# Trial Notes: A Nanobody on a Response Regulator's Helical Face

The target is a response regulator transcription factor from Bacillota, possibly one domain of it. The binder is a nanobody. Every structure and every verdict on binding below is computed; none is measured in a laboratory.

The site poses a mixed chemical problem. Its helices and loops offer greasy and aromatic side chains, which reward burial, but lysines and arginines stand among them and want negative or polar partners. A binder has to satisfy both. Numbering runs sequentially along each chain, not by an antibody scheme.

Target sequence: MKNDESITFTTNERKFVNKLFYIDKIKNNSNKEILSKREKEVLQVLSQGLSNKEIAENLNISLATVKTHIIKIYSKLNVSSRVQAVEKAKKLSLL

Starting binder sequence: EVQLLESGGGLVQPGGSLRLSCAASGRTFSDLVMAWFRQAPGKERELVSEILLDGITKYADSVKGRFTISRDNSKNTLYLQMNSLKPEDTAVYYCNALDFGDDGIVEYWGQGTLVTVSS

Predicted structure:
């Protein structure tokens, strides 16, 4: 019932992620996709193929902190997966 | 893998209060972005409140000052304290969780709990 129906389809289209108040505020600022220094650091390590746990160990921060940065990265790049984030970052010359 | 079960709904008079609970089971609760949504009859489901991993909370304008979202990671439970309830708050309330995992974003929904605000 949970994610194996039309909801899963909708989730893959990022409709629910785009409904978060945080993401809505970022979208109102055209051309403001500026990553912080820590977000760039996380993105760099993420692009090397490390899991969230491995990123946490590499940067000596908690798993929750890694995910907080990932949420902000995904929001600022308007993406919903690791592959999309890396592809978008390459197009924007952030890597 | 994560199951969400809401409780605490019911019939209440305008001006009254209710506290909704959402019990999470299956996995680690503390790394999920949690939210409450609601769906009034004949309307689309709307975001009511969210709580991020760093504890930042956000609210729809229509509930600001009246509703408080909170979580207790030791009990794997999300709460929505609803005060000064209005007939416009009548809806089925849904618990929602997002896991920002290695393979993408996974979303979980509860079954919903009905809140009716009526004299």
């Amino acid at each position: 019932m949970k994610n194996d129906e039309s909801i899963t389809f909708t989730t893959n289209e990022r409709k629910f992620v785009n409904k978060l108040f945080y993401i809505d505020k970022i979208k109102n600022n055209s051309n403001k996709e500026i990553l912080s220094k820590r977000e760039k650091e996380v993105l760099q390590v993420l692009s090397q193929g490390l899991s969230n746990k491995e990123i946490a160990e590499n940067l000596n921060i908690s798993l929750a902190t890694v995910k907080t940065h990932i949420i902000k990265i995904y929001s600022k790049l308007n993406v919903s997966s690791r592959v999309q984030a890396v592809e978008k970052a390459k197009k924007l010359s952030l890597l | 893998e994560v199951q969400l079960l809401e409780s605490g709904g019911g019939l209440v008079q305008p001006g009254g209060s209710l506290r909704l609970s959402c019990a999470a089971s299956g996995r680690t609760f503390s790394d999920l972005v949690m939210a409450w949504f609601r769906q009034a009859p004949g309307k689309e489901r709307e975001l009511v409140s969210e709580i991020l991993l760093d504890g930042i909370t956000k609210y729809a304008d229509s509930v600001k000052g009246r509703f408080t979202i909170s979580r207790d990671n030791s009990k794997n439970t999300l709460y929505l304290q609803m005060n000064s309830l209005k007939p416009e708050d009548t809806a089925v309330y849904y618990c929602n969780a997002l896991d920002f995992g290695d393979d993408g974003i996974v979303e979980y929904w509860g079954q919903g709990t009905l809140v009716t605000v009526s004299s």

All changes are made in the binder, always on the running best, which at first is the starting design.

## Trial 1: Asp99Asn and Tyr108Asn

Both residues sit in CDR3. Asp99 forms a salt bridge with target Lys67, while Tyr108 has no steady target contact.

Our model estimates that Asp99Asn with Tyr108Asn diminishes binding, so the running best stays. No reliable pose emerges for the pair. Asparagine carries no charge, so losing the attraction to Lys67 is a likely cause, though the trial does not separate the two changes.

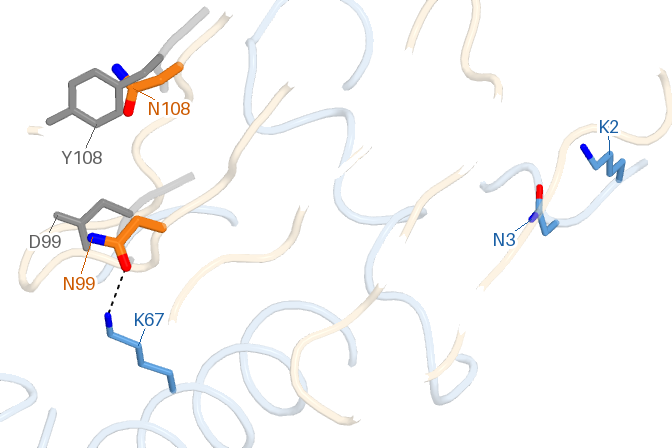
Asp99Asn and Tyr108Asn near target Lys2, Asn3 and Lys67, with the old side chains gray, the new ones orange and the target's residues blue. The close-ups each come from a single predicted structure, whose polar contacts are dashed; the text follows the consensus of the predictions, so the two can differ.

## Trial 2: Val33Pro and Glu50Phe

Val33, in CDR1, lightly brushes target Ile71. Glu50, in CDR2, lies against target Leu20 and Phe21, and its side chain hydrogen-bonds to the backbone of Phe21 and Tyr22.

Binding-wise, the Val33Pro, Glu50Phe variant is predicted to be badly impaired, and the running best stays. The model cannot place it with confidence. Phenylalanine is greasy enough for this patch but cannot replace Glu50's side-chain hydrogen bonds, which may be part of the loss; proline's share is unknown.

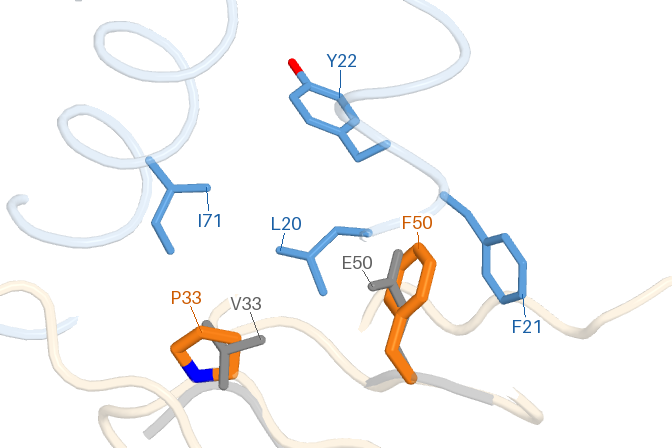
Val33Pro and Glu50Phe, laid onto the earlier design's pose, near target Leu20, Phe21, Tyr22 and Ile71.

## Trial 3: Asp54Asn and Lys58Tyr

Both positions are in CDR2. Asp54 only grazes target Thr68 and Lys72. Lys58 rests on target Phe21 but also sits near target Lys25, a like charge.

Should Asp54Asn and Lys58Tyr be made, the prediction is that recognition of the target will deteriorate greatly. The running best is kept. The modelled pose is not dependable, and the old contacts do not explain so large a drop: tyrosine removes the like charge and could, in principle, suit Phe21.

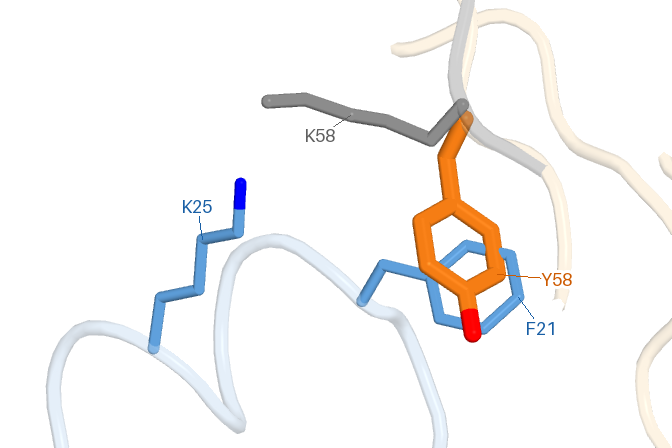
Lys58Tyr, laid onto the earlier design's pose, near target Phe21 and Lys25.

## Trial 4: Leu53Thr, Lys58Tyr and Asp99Trp

Leu53, in CDR2, covers target Lys67 and Ile71. Lys58 and Asp99 still hold the contacts already described, with Phe21 and Lys67 respectively.

Our model estimates that this triple change greatly diminishes binding, leaving the running best in place. Again there is no trustworthy pose. Threonine is smaller and more polar than leucine, and tryptophan cannot answer Lys67's charge as aspartate does; either could contribute.

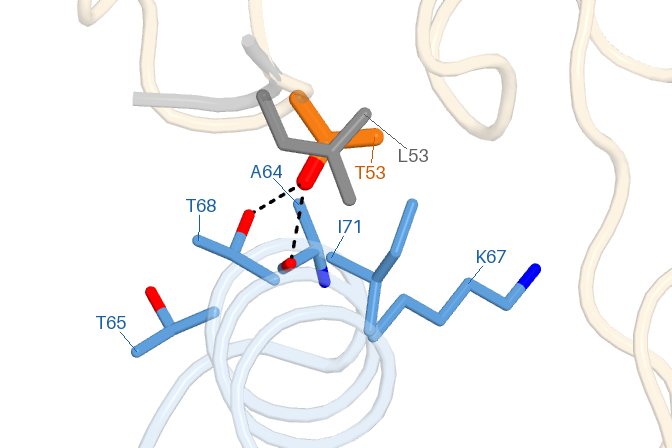
Leu53Thr near target Ala64, Thr65, Lys67, Thr68 and Ile71.

## Trial 5: Tyr59Trp and Ile105Gly

Tyr59, in CDR2, makes slight contact with target Phe21. Ile105, in CDR3, nestles against target Val17, Tyr74 and Ser80.

Binding-wise, the Tyr59Trp, Ile105Gly variant is expected to be severely impaired. The running best does not change. The pose is uncertain, but glycine has no side chain to fill the space isoleucine occupied, which probably matters more than the change at the lightly used position 59.

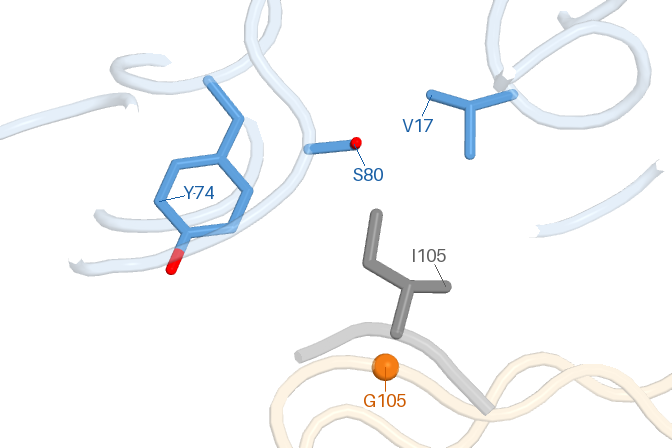
Ile105Gly, laid onto the earlier design's pose, near target Val17, Tyr74 and Ser80.

## Trial 6: Glu50Met, Glu107Gln and Tyr108Arg

Glu50 holds target Leu20, Phe21 and Tyr22 as before. Glu107, in CDR3, lies against target Phe16, and Tyr108 touches nothing steadily.

Should these three changes be made, recognition of the target is predicted to deteriorate, so the running best stands. Here a pose is available, and it has shifted. None of the three new residues keeps a steady target contact, and binder Leu47 and Lys58 both come away from Phe21. Phe100 gains target Ile70, but binder Arg27 now crowds Lys67, positive against positive. Methionine's inability to replace the glutamate's hydrogen bonds is a plausible contributor.

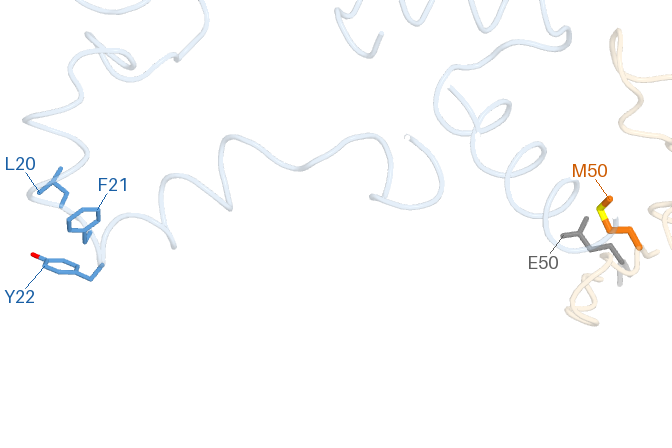
Glu50Met near target Leu20, Phe21 and Tyr22.

## Trial 7: Asp99Glu and Glu107Ser

Asp99 pairs with target Lys67; Glu107 lies against target Phe16.

Our model estimates that Asp99Glu with Glu107Ser greatly diminishes binding, and the running best remains. No firm pose results. Glutamate keeps the negative charge, so charge alone does not account for the drop. Its extra length, or serine's smaller reach toward Phe16, may be at fault.

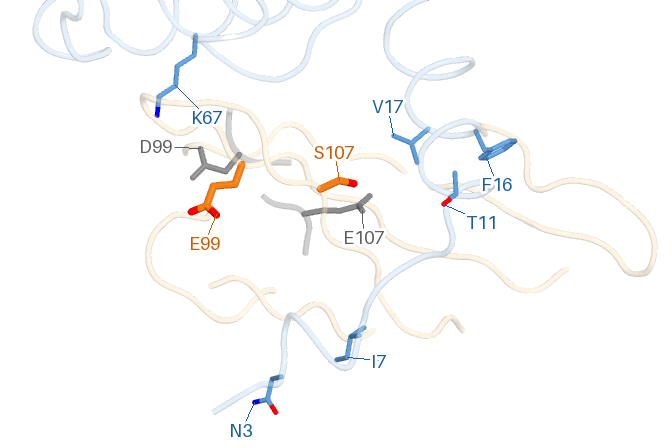
Asp99Glu and Glu107Ser near target Asn3, Ile7, Thr11, Phe16, Val17 and Lys67.

## Trial 8: Leu98Ile and Tyr108Val

Leu98, in CDR3, presses on target Leu20. Tyr108 has no steady partner.

Binding-wise, the Leu98Ile, Tyr108Val variant is predicted to be severely impaired; the running best is retained. Its placement is unreliable. Isoleucine is as greasy as leucine but differently branched, so shape may matter at 98. The contacts cannot settle it.

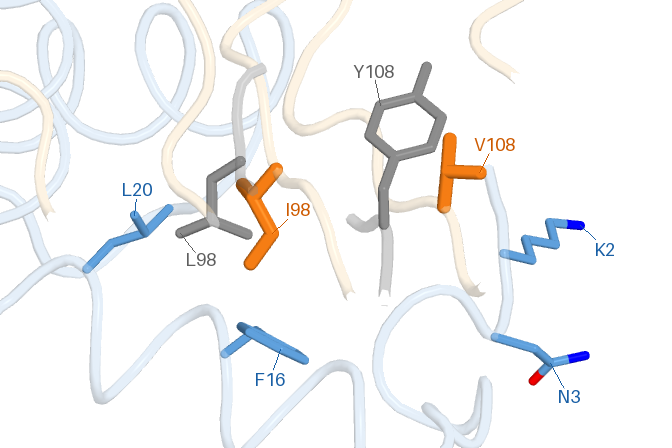
Leu98Ile and Tyr108Val near target Lys2, Asn3, Phe16 and Leu20.

## Trial 9: Gly104Pro and Val106Ile

Gly104 lightly meets target Ser80, and its CDR3 neighbor Val106 has no steady contact.

Should Gly104Pro and Val106Ile be made, recognition of the target is expected to deteriorate greatly. The running best holds. With no secure pose and little contact to lose, the likelier explanation is indirect: proline stiffens the backbone and may prevent the loop from taking its shape.

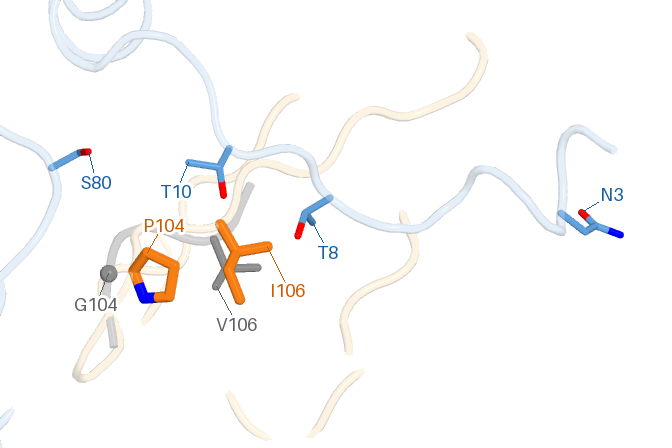
Gly104Pro and Val106Ile near target Asn3, Thr8, Thr10 and Ser80.

## Trial 10: Asp31Trp and Phe100Met

Asp31, in CDR1, touches target Lys67 and forms a salt bridge with it. Phe100, in CDR3, covers target Ile71 and Tyr74, while its backbone hydrogen-bonds to target Asn52.

Our model estimates that Asp31Trp with Phe100Met diminishes binding, so the running best is unchanged. The pose cannot be relied on. The variant gives up both a negative charge facing Lys67 and an aromatic ring beside Tyr74, and either loss could hurt.

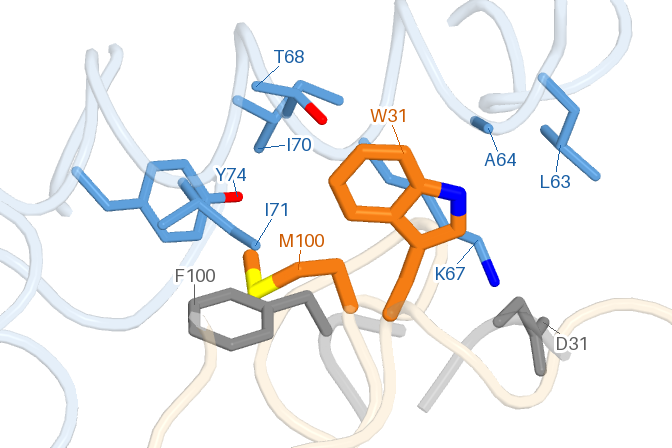
Asp31Trp and Phe100Met near target Leu63, Ala64, Lys67, Thr68, Ile70, Ile71 and Tyr74.

## Trial 11: Asp31Gln and Ile105Tyr

Asp31 again starts with its salt bridge to target Lys67, and Ile105 with its contacts to target Val17, Tyr74 and Ser80.

Binding-wise, the Asp31Gln, Ile105Tyr variant is predicted to be impaired, and the running best stays. Gln31 does hydrogen-bond to Lys67 and reach target Leu63, but Tyr105 keeps only Ser80. The pose shifts, and Asp99 loses its own salt bridge with Lys67. New backbone hydrogen bonds from CDR3 evidently do not compensate. Neutral glutamine is probably a weaker partner for lysine than aspartate.

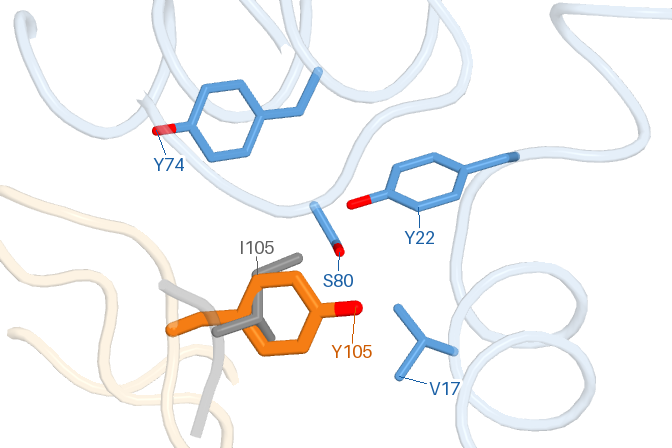
Ile105Tyr near target Val17, Tyr22, Tyr74 and Ser80.

## Trial 12: Glu50Trp, Phe100Leu and Asp102Pro

Glu50 and Phe100 hold the contacts given above. Asp102, in CDR3, touches target Ser51, hydrogen-bonds to Asn52's side chain and backbone, and forms a salt bridge with target Arg82, which its backbone also hydrogen-bonds.

Should these three changes be made, the prediction is that recognition of the target will deteriorate greatly. The running best stands. No credible pose remains. Proline can supply neither the charge nor the polar side chain of Asp102, a likely contributor among three simultaneous losses.

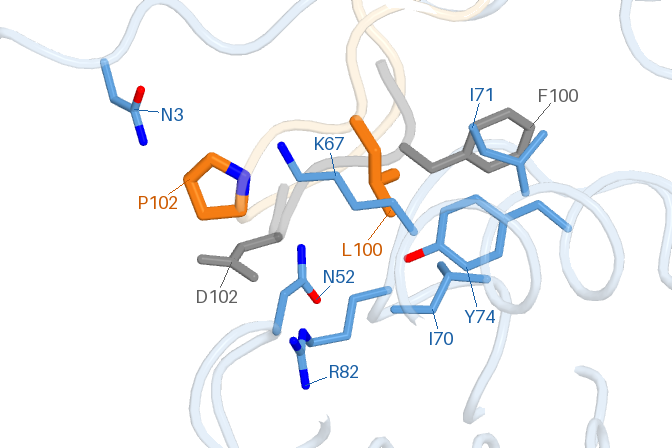
Phe100Leu and Asp102Pro near target Asn3, Asn52, Lys67, Ile70, Ile71, Tyr74 and Arg82.

## Trial 13: Phe100Tyr and Gly104Glu

Phe100 covers target Ile71 and Tyr74, with its backbone bonded to Asn52. Gly104 only grazes target Ser80.

Our model estimates that Phe100Tyr with Gly104Glu boosts binding. Both changes carry forward in a new running best. Tyr100 keeps all of Phe100's listed contacts, and Glu104 lightly meets target Ser81. The pose shifts: binder Asp103 gains a salt bridge and a backbone hydrogen bond with target Arg82, and Gly101's backbone bonds to Asn52. In exchange, Glu50 loses its hydrogen bonds and Leu98 leaves Leu20. Tyrosine preserves the aromatic ring, which may be why position 100 accepts it.

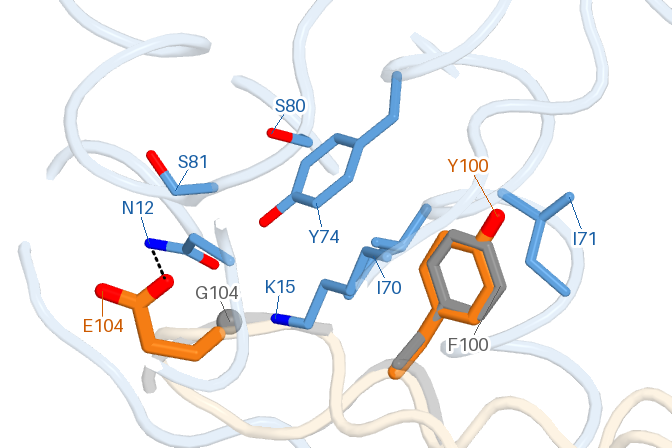
Phe100Tyr and Gly104Glu near target Asn12, Lys15, Ile70, Ile71, Tyr74, Ser80 and Ser81.

## Trial 14: Tyr100Phe, Gly101Pro and Glu104Pro

Tyr100 covers target Ile71 and Tyr74, Gly101's backbone hydrogen-bonds to target Asn52, and Glu104 brushes target Ser81.

Binding-wise, this triple variant is predicted to be severely impaired, so the trial 13 design remains the running best. The pose is not dependable. Phenylalanine served at position 100 in the starting design, so the two rigid prolines are the likelier culprits.

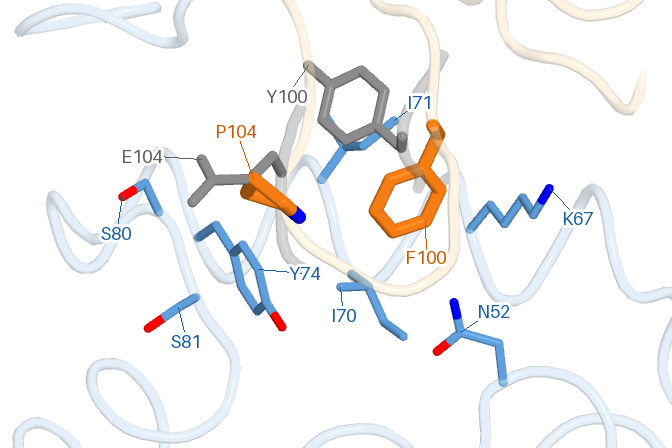
Tyr100Phe and Glu104Pro near target Asn52, Lys67, Ile70, Ile71, Tyr74, Ser80 and Ser81.

## Trial 15: Leu53Ile and Lys58Ala

Leu53 covers target Lys67 and Ile71; Lys58 rests on target Phe21.

Should Leu53Ile and Lys58Ala be made, recognition of the target is predicted to improve. Both changes join the running best. Ile53 keeps its partners and adds target Ala64, Ala58 moves to target Phe16, and Glu50 gains Val17 as the pose shifts. Isoleucine stays greasy, which suits Ala64 and Ile71, but the trial does not divide the gain between the two changes.

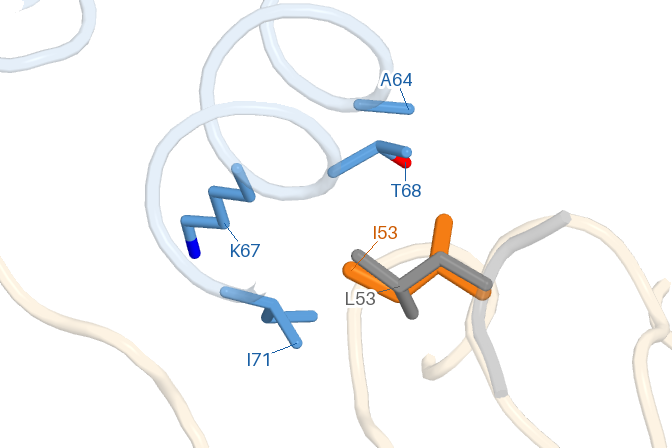
Leu53Ile near target Ala64, Lys67, Thr68 and Ile71, with the old binder laid onto the new pose.

## Trial 16: Ala58Gly, Asn96Arg and Asp103Thr

Ala58 touches target Phe16. Asn96, in CDR3, hydrogen-bonds to target Arg14, and Asp103 shares a backbone-to-backbone hydrogen bond with target Arg82.

Our model estimates that this triple change boosts binding, and all three changes are carried into the running best. Arg96 now hydrogen-bonds to the backbone of target Phe16 and Lys19, and Thr103 keeps its bond to Arg82. Gly58 has only faint contact with Phe21. The pose shifts, bringing framework residues Phe37 and Arg45 onto Phe16, while Glu50 loses Arg14 and Val17. Arginine's longer, polar side chain plausibly helps, though its share is not isolated.

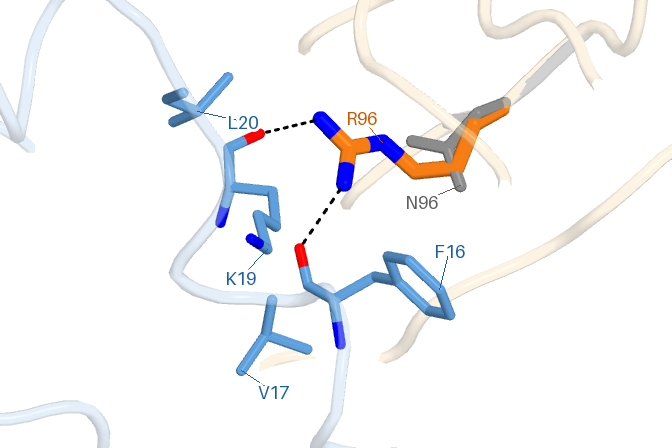
Asn96Arg near target Phe16, Val17, Lys19 and Leu20, with the old binder laid onto the new pose.

## The final design

The trial 16 design is the overall best, predicted to bind far better than the start, with a confidently modelled interface. It carries Leu53Ile, Lys58Gly, Asn96Arg, Phe100Tyr, Asp103Thr and Gly104Glu.

Final binder sequence: EVQLLESGGGLVQPGGSLRLSCAASGRTFSDLVMAWFRQAPGKERELVSEILIDGITGYADSVKGRFTISRDNSKNTLYLQMNSLKPEDTAVYYCRALDYGDTEIVEYWGQGTLVTVSS

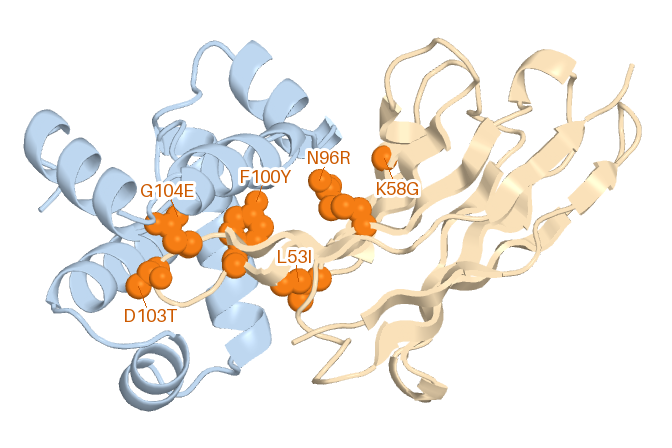
The whole final complex, with the target pale blue, the binder pale orange and the side chains that differ from the start shown as orange spheres.

## What this target wants from a binder

The predictions favor aspartate at 31 and 99, both facing target Lys67. Every replacement tried there lost, including glutamate at 99, though always alongside other changes. Asp102 serves Asn52 and Arg82 in the final model, and its one replacement, proline, also lost in company.

For the greasy surface, they favor an aromatic residue at 100, against Ile70, Ile71 and Tyr74; leucine or isoleucine at 53; leucine at 98; and isoleucine at 105, where both glycine and tyrosine appeared in losing variants. Glu50 is best left alone: phenylalanine, methionine and tryptophan all lost, and in the final model it again hydrogen-bonds to the backbone of Phe21 and Tyr22. Glu107, beside Phe16 and Val17, also looks worth keeping.

Position 58 appears to prefer something small, since alanine and glycine arrived with gains and tyrosine with losses. Arginine at 96 and glutamate at 104, which ends in a salt bridge with Arg14, look useful but were never tested alone.

What to avoid, on this evidence, is proline in the CDR3 loop, uncharged substitutes facing Lys67, and greasy replacements for Glu50. Because changes were always made together, these remain leanings rather than rules.